# Reading a nanobody interface on ThiS

A phenylalanine offers its aromatic ring from a loop of ThiS, a bacterial thiamine biosynthesis protein and our target. The site around it includes small nonpolar side chains, a glutamate and a glycine-tipped tail.

Target sequence: MNITINQQATELSDGATVADALAQLAPRPPFAVAINTVFVPKARYAEQALNDGDRLEVISPVTGG

Starting nanobody (VHH): DVQLVESGGGLVQPGGSLRLSCAASGFTDDNAALSWFRQAPGKEREFIGAIRWRSGTAYYADSEKGRFTISRDNSKNTLYLQMNSLRPEDTAVYYCAAASDILYLLEGEPDYWGQGTLVTVSS

Predicted complex (target, then binder):
Amino acid sequence: MNITINQQATELSDGATVADALAQLAPRPPFAVAINTVFVPKARYAEQALNDGDRLEVISPVTGG
Amino acid sequence: DVQLVESGGGLVQPGGSLRLSCAASGFTDDNAALSWFRQAPGKEREFIGAIRWRSGTAYYADSEKGRFTISRDNSKNTLYLQMNSLRPEDTAVYYCAAASDILYLLEGEPDYWGQGTLVTVSS
Repeated sequence: MNITINQQATELSDGATVADALAQLAPRPPFAVAINTVFVPKARYAEQALNDGDRLEVISPVTGG
Repeated sequence: DVQLVESGGGLVQPGGSLRLSCAASGFTDDNAALSWFRQAPGKEREFIGAIRWRSGTAYYADSEKGRFTISRDNSKNTLYLQMNSLRPEDTAVYYCAAASDILYLLEGEPDYWGQGTLVTVSS
């Protein structure tokens, strides 16, 4: 299946969860995750399935200054 | 010296709608986010959602079931919460909050809080 992670096209195996996407991205904590602008609690990462075309955002602290 | 002033609270019947406003002043950070929280009597403060001020992109708590919409008007420096299909359990003090990073809002640790506006949903 194909999703976007932080607007970058990403291919995952069918049946992939939020936890699977995070394992591939390996973001540094702390972060939050949203699917289609709805936050996903950490407790649900392993069970939250992703669907083809989902927009996943991994939100980290901004250190641009 | 950010100041947040909520308004628009009041008594509304179940099934009704209400629009809350939060006037923000002193707000200059390009990465800032604003959000709505609520606290029902005897309950913990609950995150509703947040909006990145610059982009206008709103994010919602998982527990939010699509009845509430967050928006902002840059020209008036105002954050809005549109609440539809209100239920008695939505009775709470609603707070505007601001932070330099949206993650602080999710952790319930904003840099600034408003005074709150009371919404009562009752027949």

Every structure and binding effect here is predicted, and nothing has been measured. Numbering runs sequentially along each chain and follows no antibody scheme.

That phenylalanine is target F39. At the start, binder F47 and L106 rest against it, binder Y60 forms backbone hydrogen bonds with target T37 and F39, and binder D62 makes a salt bridge with target R44.

## Around target F39 and E57

Problem: Binder S55, in CDR2, has no lasting contact, while L106, in CDR3, leans on target F39. What does S55D/L106F do?

Solution: The score is essentially unchanged, so the starting design stays. The new ring reaches target F39, V40 and P41, but binder D62 leaves target P41 and binder L103 leaves target S60, perhaps cancelling any gain.

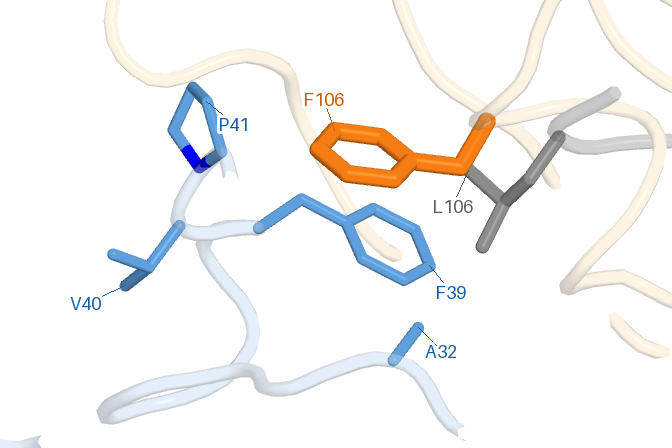
L106F beside target A32, F39, V40 and P41, with the old side chain gray, the new one orange and target residues blue. Here and below, any dashes link polar atoms that lie close in one sampled model; a bond that most other predictions lack is treated as absent in the text.

Problem: Binder Y59, in CDR2, covers target A34, T37, F39, E57 and I59 and hydrogen-bonds to that glutamate. How does Y59H fare?

Solution: It is computed to be strongly unfavorable. No reliable pose emerges, possibly because the smaller, more polar ring covers this largely nonpolar patch poorly.

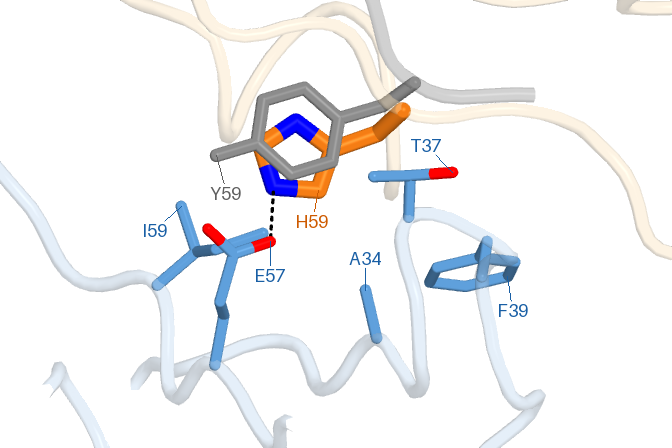
Y59H with target A34, T37, F39, E57 and I59.

Problem: Binder T57, in CDR2, has no stable partner. Binder D101, in CDR3, touches target P61 and hydrogen-bonds to the backbone of target V62. What follows from T57R/D101S?

Solution: This variant is superior by the score and becomes the best design so far. Binder R57 forms a salt bridge with target E57, the serine keeps target P61 without the hydrogen bond, and binder I102 meets target F39. The charge pair plausibly helps, but the mutations arrive together.

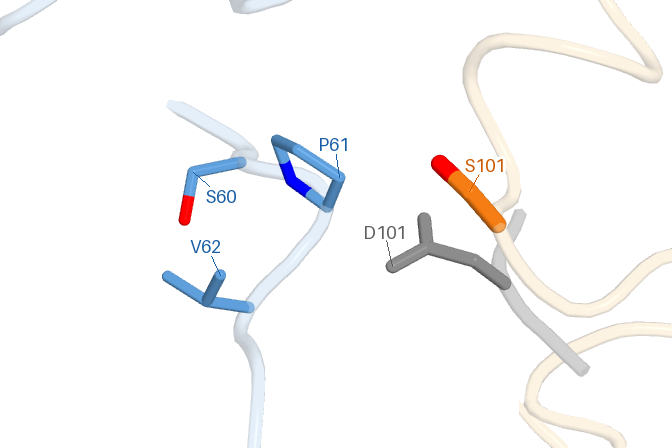
D101S with target S60, P61 and V62.

Problem: Binder L106 still lies against target F39. What about L106D?

Solution: The mutation is computed to be unfavorable. Aspartate only grazes the ring, and binder S101 loses target P61, although binder N31 gains a hydrogen bond to that proline's backbone. A short, charged side chain probably suits the aromatic surface poorly.

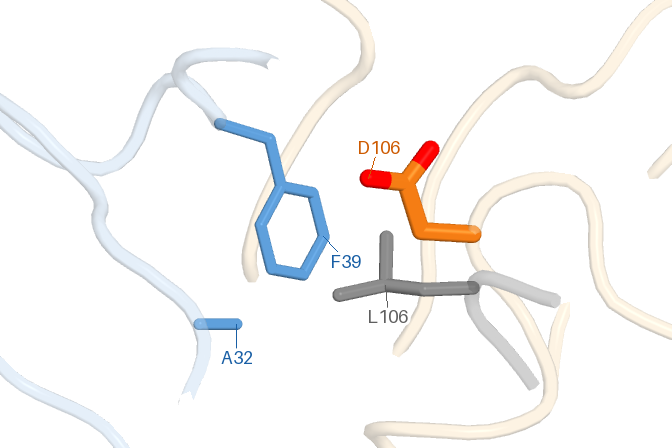
L106D with target A32 and F39.

Problem: Binder R54 and S55 make no lasting contact, while Y59 spans the patch around target A34. How does R54K/S55Q/Y59D compare?

Solution: It is far inferior by the score, with no dependable pose. Replacing a ring with a negative charge near target E57 is a likely cause, though it is not isolated.

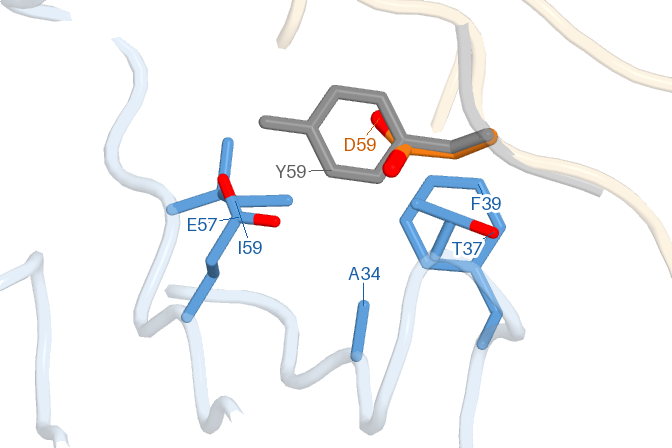
Y59D laid onto the earlier design's pose, near target A34, F39 and E57.

Problem: Binder R57 pairs with target E57, binder Y59 covers its patch, and binder L103, in CDR3, touches target P30, F31, A32 and P61. What does R57L/Y59N/L103Y bring?

Solution: The combination is computed to be highly unfavorable, and the binder cannot be placed with confidence. It removes a charge and a ring while adding a hydroxyl near nonpolar residues, and any of these could contribute.

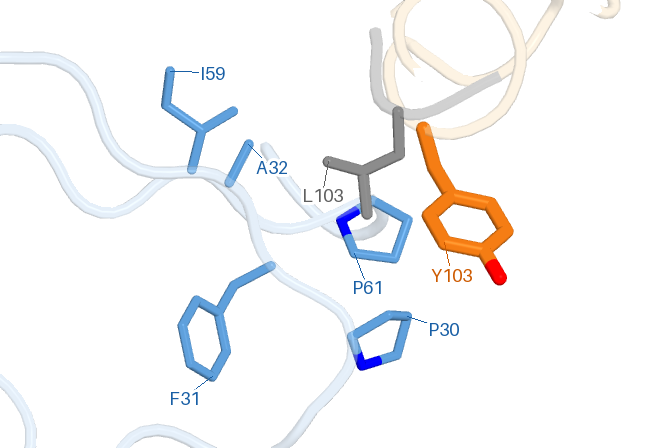
L103Y laid onto the earlier design's pose, near target P30, F31, A32 and P61.

Problem: Binder A32, in CDR1, grazes target G65, while binder Y59 and L106 share target F39. Where does A32L/Y59S/L106W land?

Solution: By the score, it is inferior. The leucine finds no steady partner, the serine keeps only target F39, and the tryptophan touches target F39 and P41. Binder I102 gains target I59, but the added packing may not repay the loss of tyrosine.

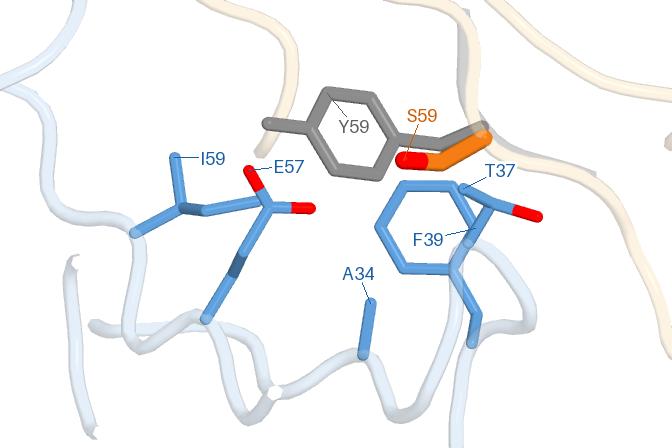
Y59S with target A34, T37, F39, E57 and I59.

Problem: Binder Y59 offers both packing and a hydrogen bond to target E57. What happens with Y59N alone?

Solution: The result is far inferior by the score and lacks a trustworthy pose. Asparagine can form hydrogen bonds too, so the missing ingredient is probably nonpolar bulk.

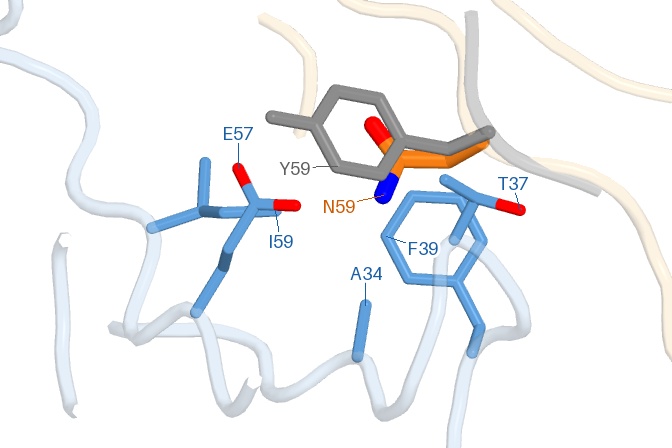
Y59N laid onto the earlier design's pose, near target A34, T37 and E57.

Problem: With T57R/D101S in place, binder S55 remains free and L106 remains on target F39. What does S55D/L106F do here?

Solution: It is computed to be about neutral and is not kept. The ring again extends to target V40 and P41, suggesting that wider contact need not mean stronger predicted binding.

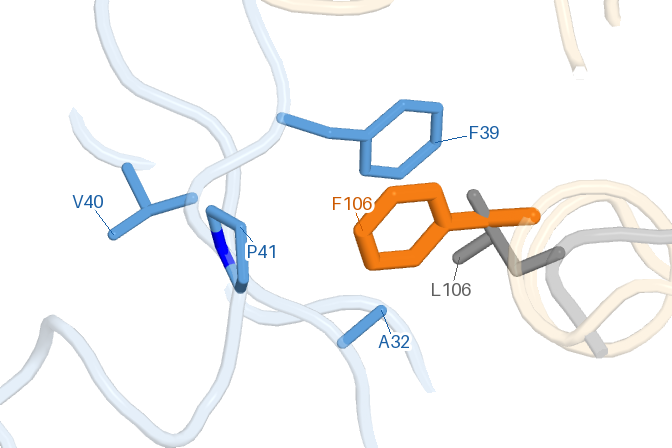
L106F with target A32, F39, V40 and P41.

## The target's prolines and tail

Problem: Binder L103 sits among target P30, F31, A32 and P61. How does L103F fare?

Solution: The mutation is computed to be favorable, giving a new best design so far. Phenylalanine keeps those partners and adds target I59 and S60, while binder Y104 settles against target P61. The larger side chain probably fills the space more fully, and aromatic rings often pack well on proline.

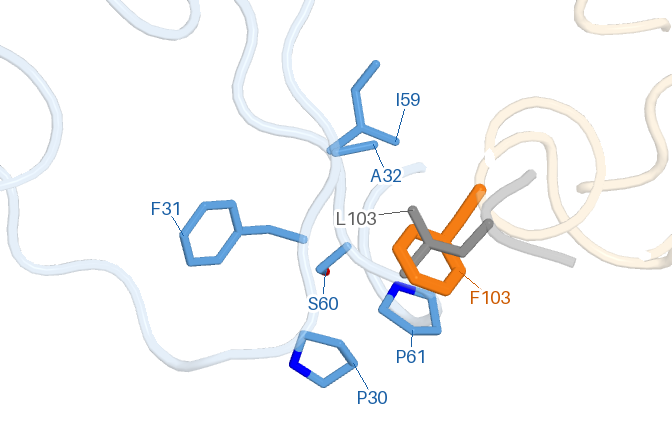
L103F with target P30, F31, A32, I59, S60 and P61.

Problem: Binder R52, in CDR2, only brushes target I59, T63 and G64. What comes of R52F?

Solution: This variant is inferior by the score. The ring contacts target I59, G64 and G65, but binder Y104 loses target P61. Accommodating a rigid ring may disturb packing along the tail.

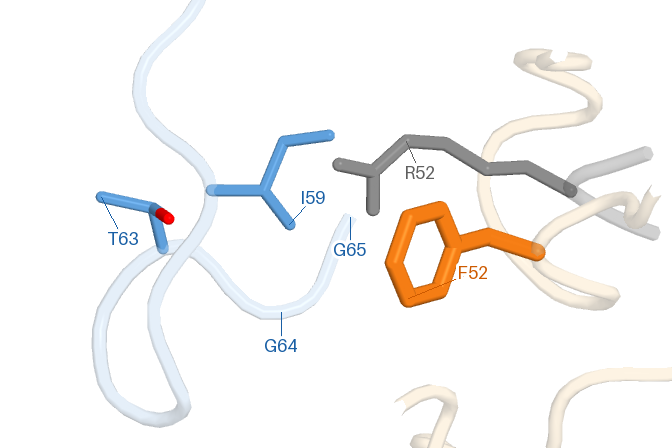
R52F with target I59, T63, G64 and G65.

Problem: Binder L34, in CDR1, has no steady contact, R52 skims the target's tail, and binder L106 now touches target A32 and F39. What about L34M/R52F/L106F?

Solution: Together they are computed to be strongly unfavorable. Methionine finds no partner, binder F52 grazes target I59 and T63, and binder F106 keeps the leucine's contacts. These small shifts do not explain so large a drop.

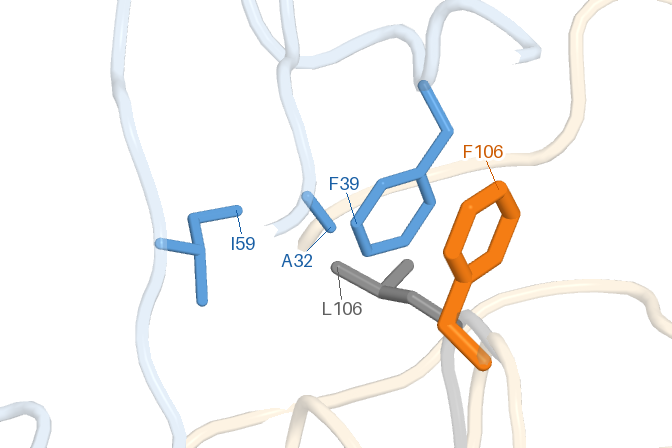
L106F with target A32, F39 and I59.

Problem: Binder N31, in CDR1, brushes target G64 and G65, while binder Y59 covers target A34, T37, E57 and I59. How does N31H/Y59R compare?

Solution: It is far inferior by the score, and no convincing pose appears. Arginine could in principle pair with target E57, but its charge may suit the rest of the patch poorly. The histidine's share is unknown.

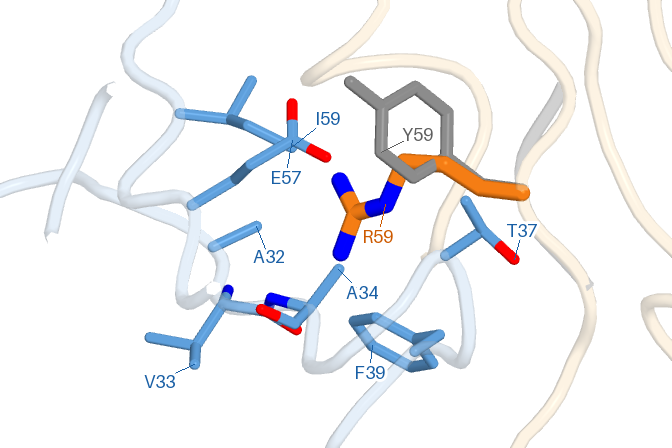
Y59R laid onto the earlier design's pose, near target A34, T37, E57 and I59.

Problem: Binder S101 touches target P61 and hydrogen-bonds to its backbone. What does the reversal S101D do?

Solution: The score barely moves, and serine stays. Aspartate bonds to the backbone of target V62 instead, apparently an even trade. This hints that T57R drives the earlier gain, though the background now differs.

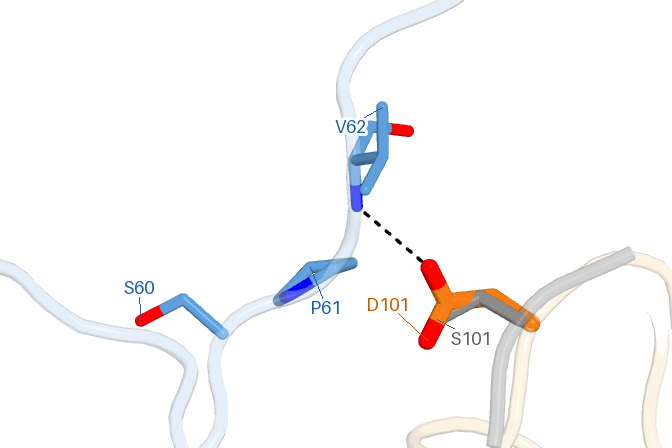
S101D with target S60, P61 and V62.

Problem: In CDR3, binder I102 grazes target I59 and binder Y104 rests on target P61. What follows from I102Y/Y104E?

Solution: The pair is computed to be very unfavorable. The new tyrosine reaches target F39 and I59, while the glutamate holds no contact. Losing the ring on the proline may be costly, but either mutation could be responsible.

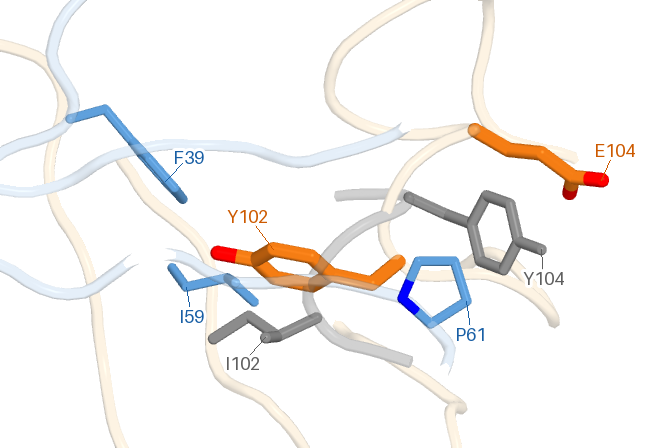
I102Y/Y104E with target F39, I59 and P61.

Problem: Binder R52 skims target I59, T63 and G64, and binder S101 bonds to target P61. Where does R52S/S101D land?

Solution: It is level by the score and is not adopted. Binder S52 has no steady partner, while the aspartate touches target P61 and bonds to the backbone of target V62. Binder N31 gains that valine, and binder F103 loses target S60. The arginine seems dispensable here.

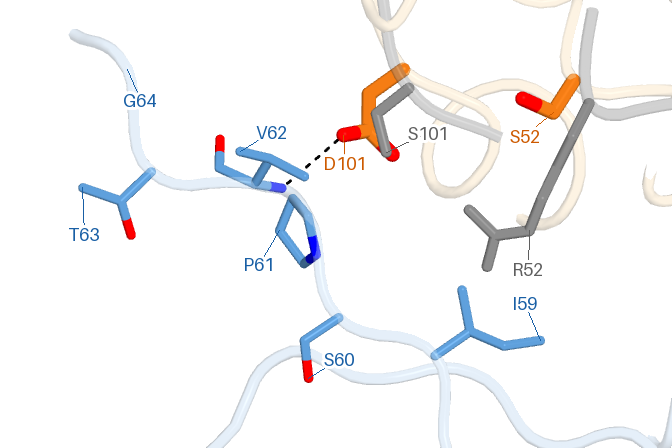
R52S/S101D with target I59, P61, V62, T63 and G64.

## The strand bearing target A32 and A34

Problem: Binder Y59 lies over target A34, T37, E57 and I59, hydrogen-bonding to the glutamate. What does Y59L do?

Solution: It is computed to be roughly neutral, so tyrosine stays. Leucine keeps only target A34 and T37, which suggests that nonpolar cover there matters more than the hydrogen bond or aromaticity.

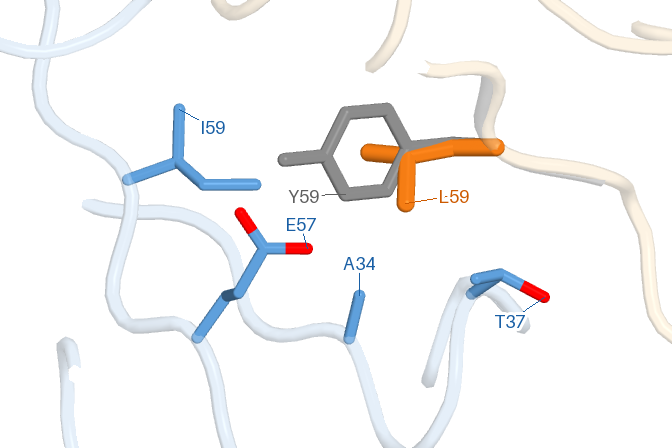
Y59L with target A34, T37, E57 and I59.

Problem: Binder D29 and L34, both in CDR1, lack stable contacts, while L106 touches target A32 and F39. How does D29S/L34M/L106F fare?

Solution: Superior by the score, it becomes the best design so far. Neither CDR1 residue gains a partner, the phenylalanine keeps the leucine's contacts, and binder Y59 loses target I59. The contacts do not explain the gain, and no single mutation can claim it.

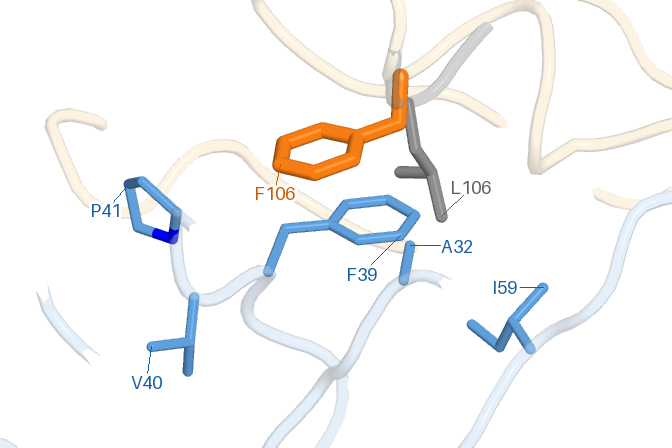
L106F with target A32, F39, V40, P41 and I59.

## The whole interface

The overall best design carries D29S/L34M/T57R/D101S/L103F/L106F. It is far superior to the start by the score, and its interface is predicted with moderate confidence.

Final sequence: DVQLVESGGGLVQPGGSLRLSCAASGFTSDNAAMSWFRQAPGKEREFIGAIRWRSGRAYYADSEKGRFTISRDNSKNTLYLQMNSLRPEDTAVYYCAAASSIFYLFEGEPDYWGQGTLVTVSS

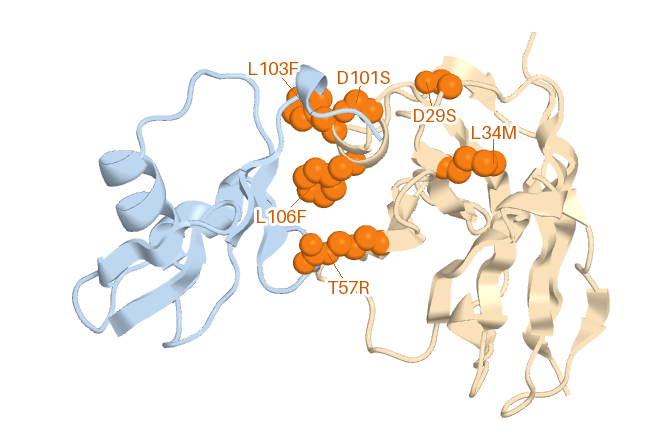
The final complex, with the target pale blue, the binder pale orange and side chains that differ from the start as orange spheres.

What does ThiS want from a binder? The predictions favor tyrosine or leucine at binder position 59, over target A34 and T37, and phenylalanine at binder 103, against target P30 and P61. Less directly, they support binder R57 opposite target E57, despite the nearby like charge of target R55, and binder Y104 on target P61. Around target F39, they favor leucine or phenylalanine at binder 106, alongside the unvaried framework contacts of binder F47, Y60 and D62. Binder 101 accepts serine or aspartate.

On the binder, the predictions argue against small polar or charged residues at 59, aspartate at 106, phenylalanine at 52 and the pair I102Y/Y104E.